# Reviewing a minibinder against a bacterial DUF6883 domain-containing protein

The starting design was a 94-residue helical minibinder that lay across the strands of its target, a bacterial DUF6883 domain-containing protein. All structures and outcomes here were computed, and no affinity was measured.

Target sequence: MPNASEAEVPEAKIVRYLLNPNHRSGKSKAQFFLRHGFRSEEWAKLATALLQHASENEVTRREPTPLGERFVIDGLIALADGSTAMLRVVWFIETGETIARLATAYPVRSKRTTQ

Starting design: QEEARRERRRQLMRLFLQAFQQFLQRAQQGEGEEEDELESMMDELMDYFYDNLSDLFSAEEFFELFSQRFGEEEVQLFRDYFHEYFSDFFFANQ

Predicted structure:
Amino acid sequence: MPNASEAEVPEAKIVRYLLNPNHRSGKSKAQFFLRHGFRSEEWAKLATALLQHASENEVTRREPTPLGERFVIDGLIALADGSTAMLRVVWFIETGETIARLATAYPVRSKRTTQ
Amino acid sequence: QEEARRERRRQLMRLFLQAFQQFLQRAQQGEGEEEDELESMMDELMDYFYDNLSDLFSAEEFFELFSQRFGEEEVQLFRDYFHEYFSDFFFANQ
């Protein structure tokens, strides 16, 4: 992923979506992260973990859209409770920009061993 | 200056509608298949709207143009997601 060290994780994306169990489309994602020890008042811990995940893993898939390019990264992440999970993290670079912003993150099964 | 702004508004609206159409086609085909991936695409649309269109269109103006391109069900889907995406954010910043 281009400029991975400068990727952005907005606080609102963490607090209002990924750690918000009342979010319509993010409910199951929030339940996962909260169950594994992340907390909204410490949102930066999740942001740091997602940035580290992006720095340590290769881009699995690049997908162009009319608005920009999606970068999908599948890789292991260390969770706040000390466990490990396979996480899919999607980053987006808008057309004309160079810095990725977090779109979403969620657990996936290890597809290489079962598919 | 004014013509350039109107052209930029039209261009951004056209690209946004194309991206939403791409989203609907992916959802219909089931390619990439997880609900979470489809939701990530909708979040990208919301992020893009916030960053690029929200200063150029009122919500009323945007949805009027949006409804000219898509059916009532698609417009309502987008409207429901739009409301949820922005509701807590607006209250926290007000």

The binder's second helix made most of the contacts. Its acidic side chains faced target K13, K29, R61, R70, R88 and R101, while its Y48 and N52 reached target E94. The first helix leaned on the target loop carrying P66 and L67, and the fourth met target R24 and S25. Each candidate was built from, and compared with, the working design, meaning the best so far.

## Y48→F

The binder was changed by Y48→F, and predicted binding was impaired. The tyrosine, in the second helix, had rested against target L67 and E94. With phenylalanine, the complex could not be modelled reliably. Only a hydroxyl had been removed, which suggested that a polar tip mattered beside the target's carboxylate.

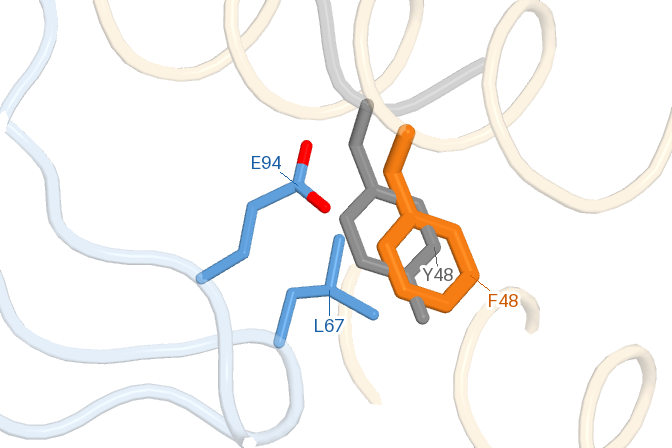
Y48→F beside target L67 and E94, with the old side chain gray, the new one orange and target residues blue. Only one of the repeated predictions is pictured each time, with dashes for its possible hydrogen bonds; the text goes by what most predictions agree on, which may be fewer bonds.

## S40→I

S40→I probably left the binder holding the target less tightly. This second-helix serine had hydrogen-bonded to target R70 and touched T104. Isoleucine is larger and cannot make that side-chain bond, though the candidate's placement was too uncertain to show which difference counted.

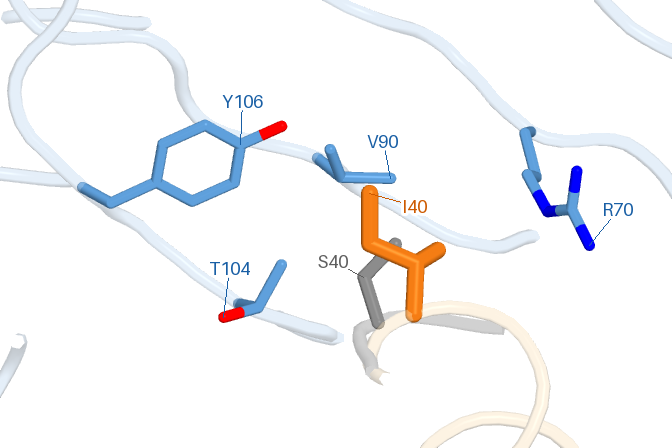
S40→I with target R70, V90, T104 and Y106.

## E84→D

Candidate E84→D gave about the same predicted affinity and was not kept. In the fourth helix, glutamate had touched target R24 and hydrogen-bonded to its backbone. The shorter aspartate stayed against R24 and formed a salt bridge instead, apparently an even trade. Elsewhere, binder Q22 picked up target P64 and T65, while binder E39 slipped off target S25.

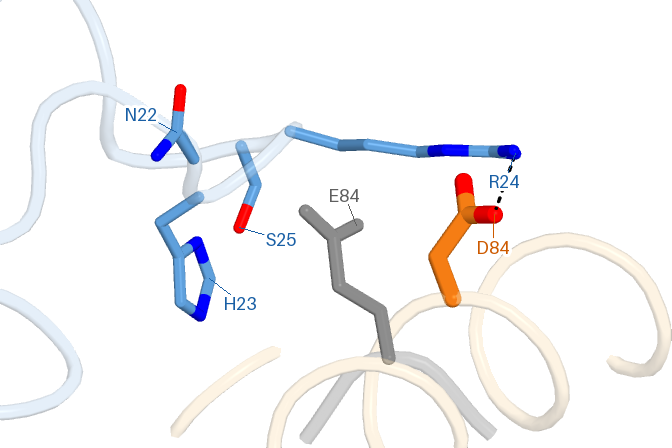
E84→D with target N22, H23, R24 and S25.

## R26→F

For R26→F, the prediction was much weaker binding. This first-helix arginine had formed a salt bridge with target E63, despite lying near the positive target R70. No dependable pose emerged with phenylalanine. The charge pair was presumably worth more than any relief from repulsion.

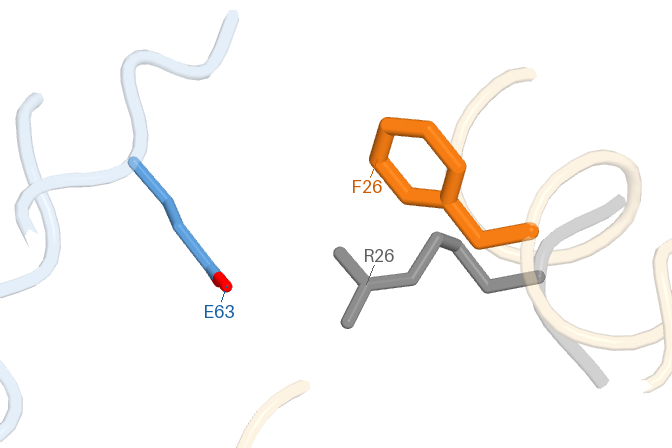
R26→F with target E63.

## S40→T

The substitution S40→T impaired predicted binding. Threonine kept a hydroxyl that might have replaced serine's bond to target R70, yet the binder again could not be placed with confidence. Threonine and isoleucine both branch next to the backbone, so crowding or poorer helix formation could explain both results.

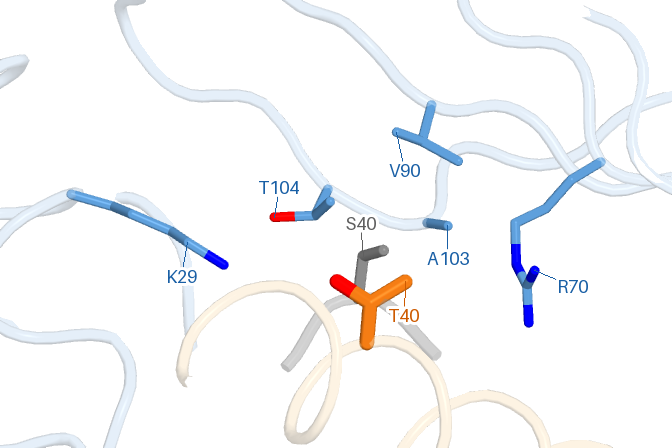
S40→T with target K29, R70, V90, A103 and T104.

## D51→R

D51→R was expected to make the binder hold the target far more tightly. Late in the second helix, aspartate had paired with target R101 but sat near the negative E94. Arginine formed salt bridges with target E94 and E97 and lay against R101, despite their shared charge. This patch evidently suited a long, positive side chain, and the candidate became the working design.

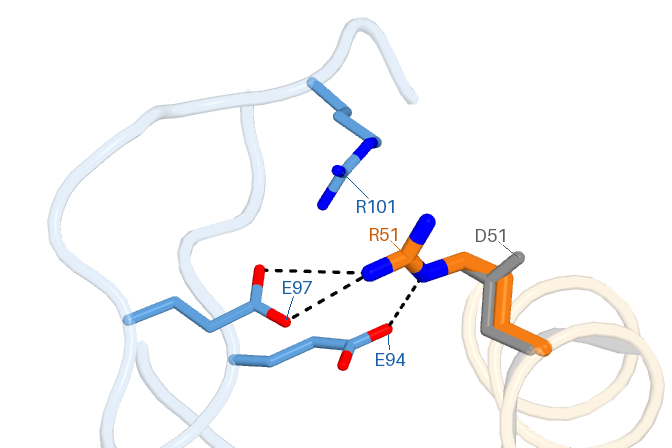
D51→R with target E94, E97 and R101.

## Y48→N

Candidate Y48→N showed a loss of predicted affinity. Asparagine still touched target L67 and hydrogen-bonded to E94, but lacked the ring that had lain against both. Taken with the phenylalanine result, this suggested that the site wanted an aromatic surface and a polar tip together.

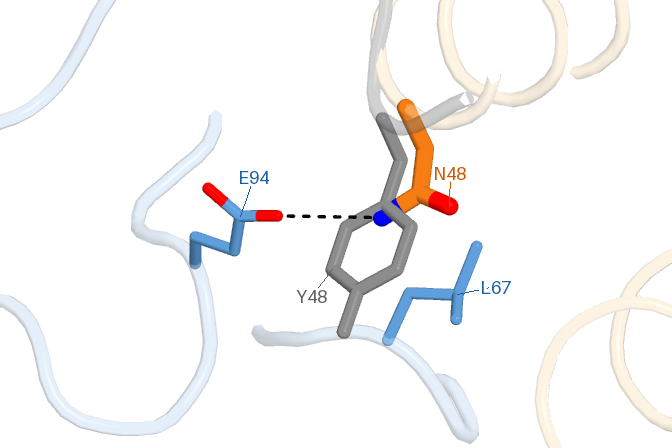
Y48→N with target L67 and E94.

## R51→N + F89→A

For R51→N + F89→A, the computed verdict was worse. Asparagine gave up the salt bridges to target E94 and E97 and only grazed R101. In the fourth helix, residue 89 merely brushed target R16 before and after. The lost bridges were the likelier cause, but the substitutions were not separated.

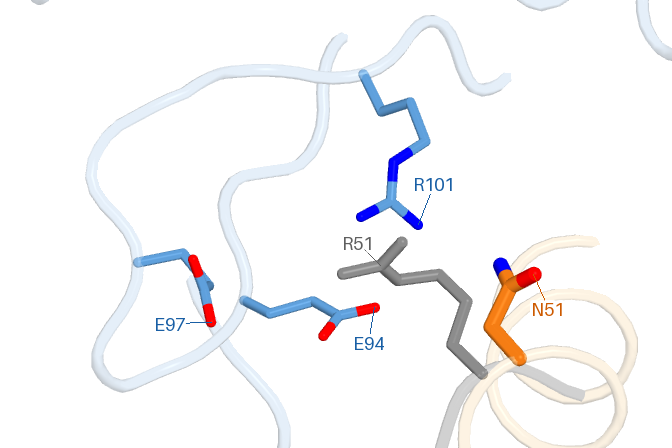
R51→N with target E94, E97 and R101.

## E44→I

With E44→I, predicted binding was enhanced. Midway along the second helix, glutamate had lain against target R70, F92 and A103, forming a salt bridge with R70. Isoleucine kept those neighbours without the bridge. A hydrocarbon side chain probably suited this largely nonpolar patch better than a partly buried charge. The substitution joined R51 in the working design.

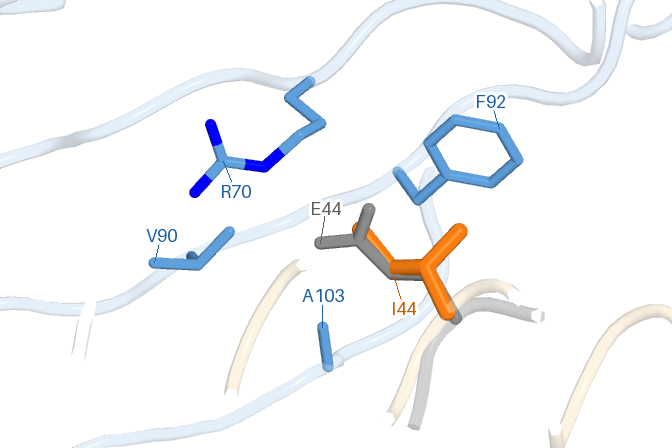
E44→I with target R70, V90, F92 and A103.

## M41→I + E84→P

M41→I + E84→P probably loosened the binder's hold. Second-helix residue 41 still touched target R70. Proline still touched target R24 but lost glutamate's hydrogen bond to the S25 backbone, and may have strained the fourth helix. Binder Q22, which by now engaged target P64 and T65, shifted to P66, and binder Y85 reached target H23. Neither substitution could be singled out.

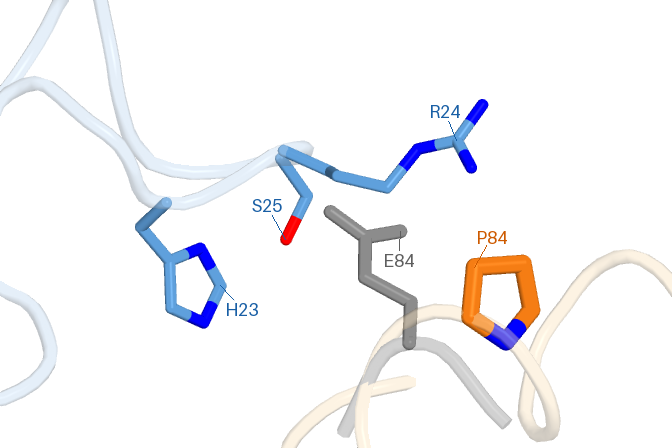
E84→P with target H23, R24 and S25.

## E37→Y + N52→Q

Candidate E37→Y + N52→Q lost predicted affinity. Early in the second helix, E37 had formed salt bridges with target R61, R70 and R88 and a hydrogen bond with Y106. Tyrosine only rested against R70, whereas glutamine preserved residue 52's hydrogen bond to target E94. Leaving the arginine cluster without its acid was the more plausible cost, although binder Q22 and D36 also lost contacts.

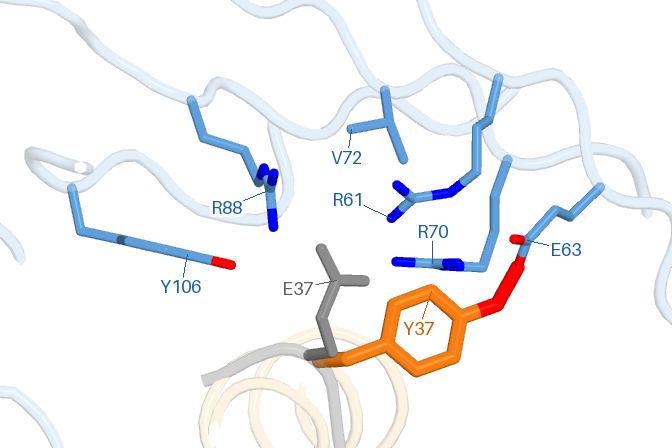
E37→Y with target R61, E63, R70, V72, R88 and Y106.

## M41→K

For M41→K, the prediction was far worse binding. Methionine had lain against target R70. Lysine did too, and gained a salt bridge with target E63, but it put a positive charge beside the arginine. That repulsion, perhaps with binder Q22's departure from target P64 and T65, seemed to outweigh the new pairing.

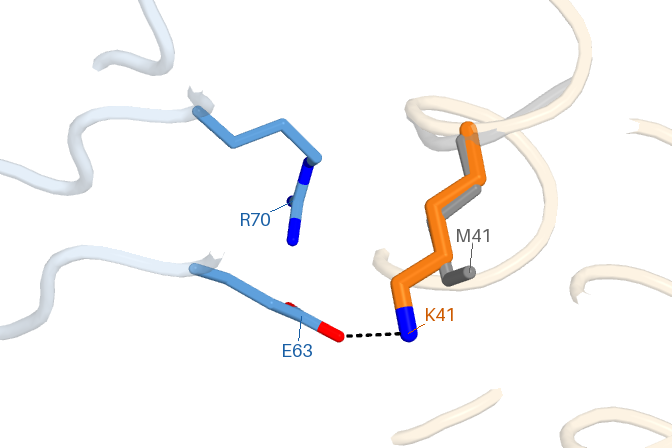
M41→K with target E63 and R70.

## I44→A

The change I44→A greatly impaired predicted binding. Isoleucine had covered target R70, F92 and A103, while alanine made no lasting contact. Being nonpolar was apparently not enough: the side chain also had to reach the patch.

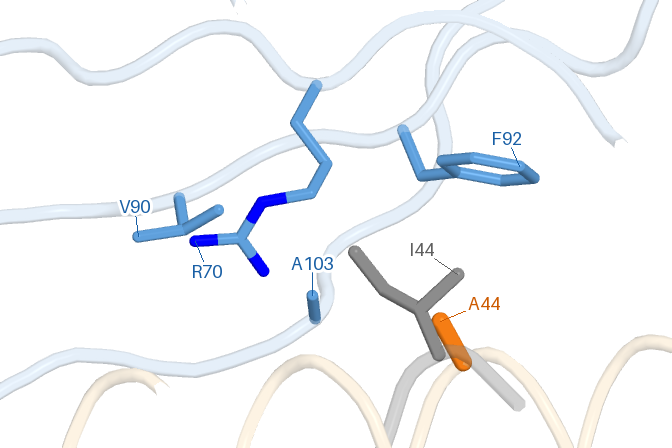
I44→A with target R70, V90, F92 and A103.

## Q22→A + R51→Q

Q22→A + R51→Q was expected to leave the binder holding far less tightly. In the first helix, alanine touched target P66 in place of glutamine's hydrogen bond to the P64 backbone and contact with T65. At position 51, glutamine lost the bridges to target E94 and E97 and scarcely reached R101. This echoed the candidate carrying N51, but either loss could have contributed.

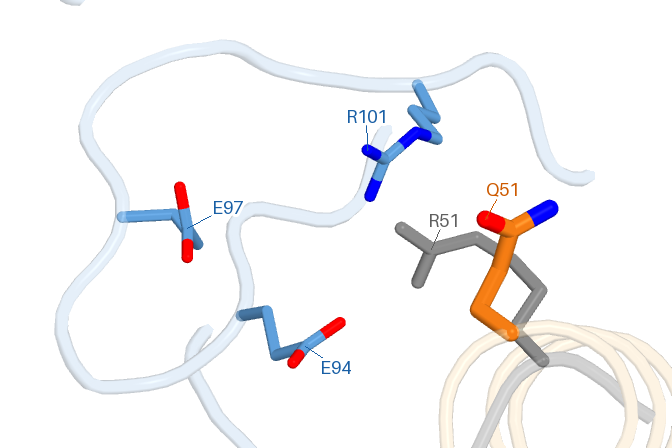
R51→Q with target E94, E97 and R101.

## Y48→R

Candidate Y48→R showed a large loss of predicted affinity. Tyrosine's contacts with target L67 and E94 gave way to an unreliable pose. Although arginine could in principle pair with E94, charge seemed no substitute for the hydroxyl-bearing ring.

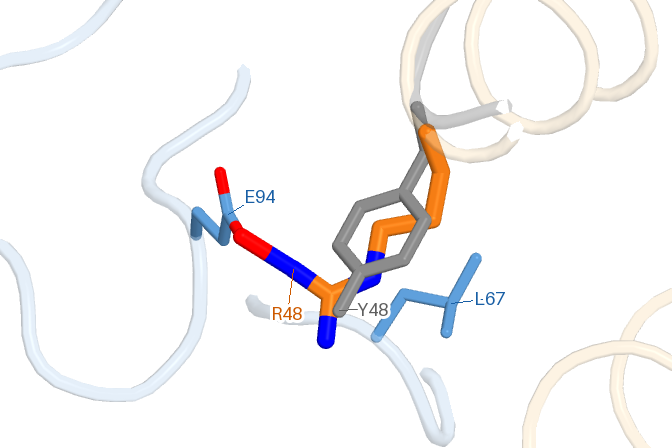
Y48→R with target L67 and E94.

## R10→E + D43→V

For R10→E + D43→V, the computed verdict was better. First-helix residue 10 had no persistent target contact in either form. In the second helix, valine traded aspartate's salt bridge with target K13 for contact with A103, and binder E39 gained a hydrogen bond to target Y17. Valine may have extended the nonpolar contact beside binder I44, but an indirect effect of E10 could not be excluded. Both entered the working design.

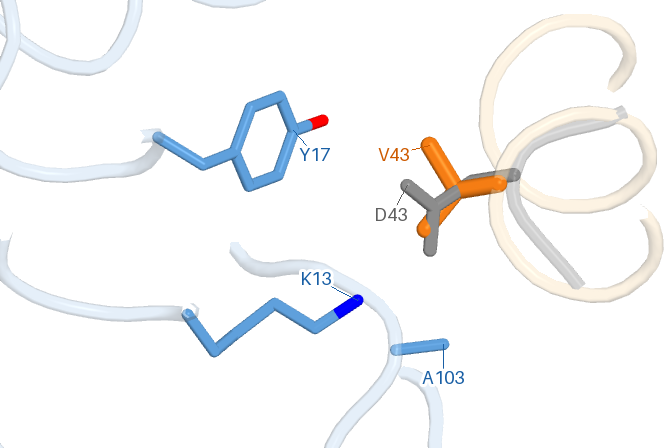
D43→V with target K13, Y17 and A103.

## A19→R + D47→N

With A19→R + D47→N, predicted binding was severely impaired. The first-helix alanine had nestled against target P66 and L67, and the second-helix aspartate had formed a salt bridge with target K13. The candidate had no trustworthy pose. Crowding at the loop, loss of the charge pair, or both could have been responsible.

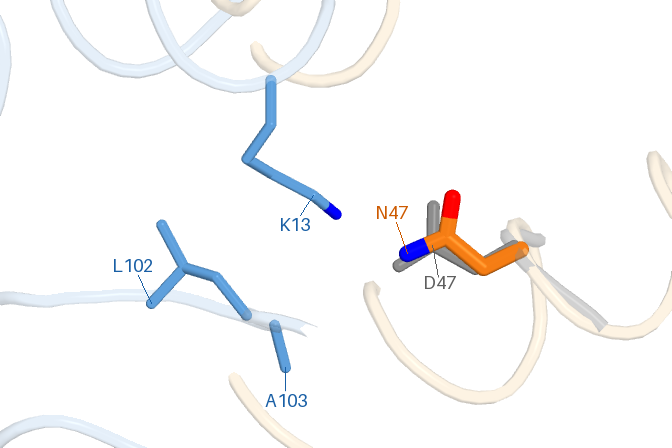
D47→N, with the variant laid onto the earlier design's pose, beside target K13, L102 and A103.

## The final design

The best design carried R10→E + D43→V + E44→I + D51→R. Its interface was modelled with confidence, and its predicted binding was far better than the starting design's.

Final sequence: QEEARRERREQLMRLFLQAFQQFLQRAQQGEGEEEDELESMMVILMDYFYRNLSDLFSAEEFFELFSQRFGEEEVQLFRDYFHEYFSDFFFANQ

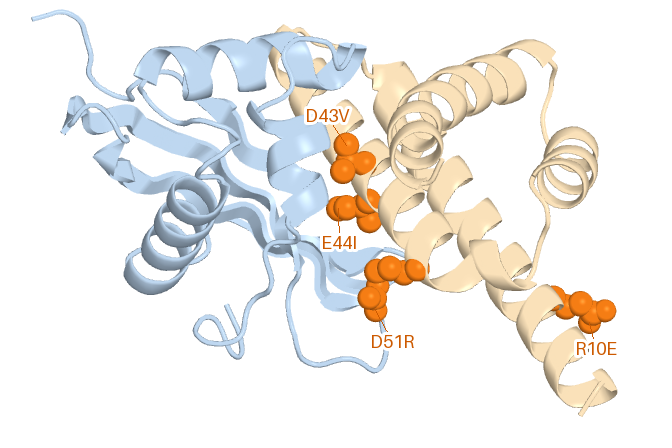
The final complex, with the target pale blue, the binder pale orange and side chains that differ from the start as orange spheres.

## What this target wanted from a binder

The predictions favored a second helix with a nonpolar centre and matched charges on either side. The clearest preferences were isoleucine at binder position 44, over target R70, F92 and A103, and arginine at 51, facing target E94 and E97. Between them, tyrosine at 48 outperformed every replacement tried. Binder S40 appeared to need a small, unbranched side chain, and binder R26 a positive charge for target E63.

Evidence from paired substitutions was less direct. It favored keeping binder E37 at the target's arginine cluster, D47 opposite target K13, V43 against target A103, and A19 and Q22 along target P64 to L67. Binder position 84 accepted either acid.

The predictions argued against branching at binder position 40, a positive charge at 41, a very small side chain at 44 and an acid at 51. Salt bridges alone were a poor guide, since the modelled binder improved on losing one at 44 and worsened on gaining one at 41.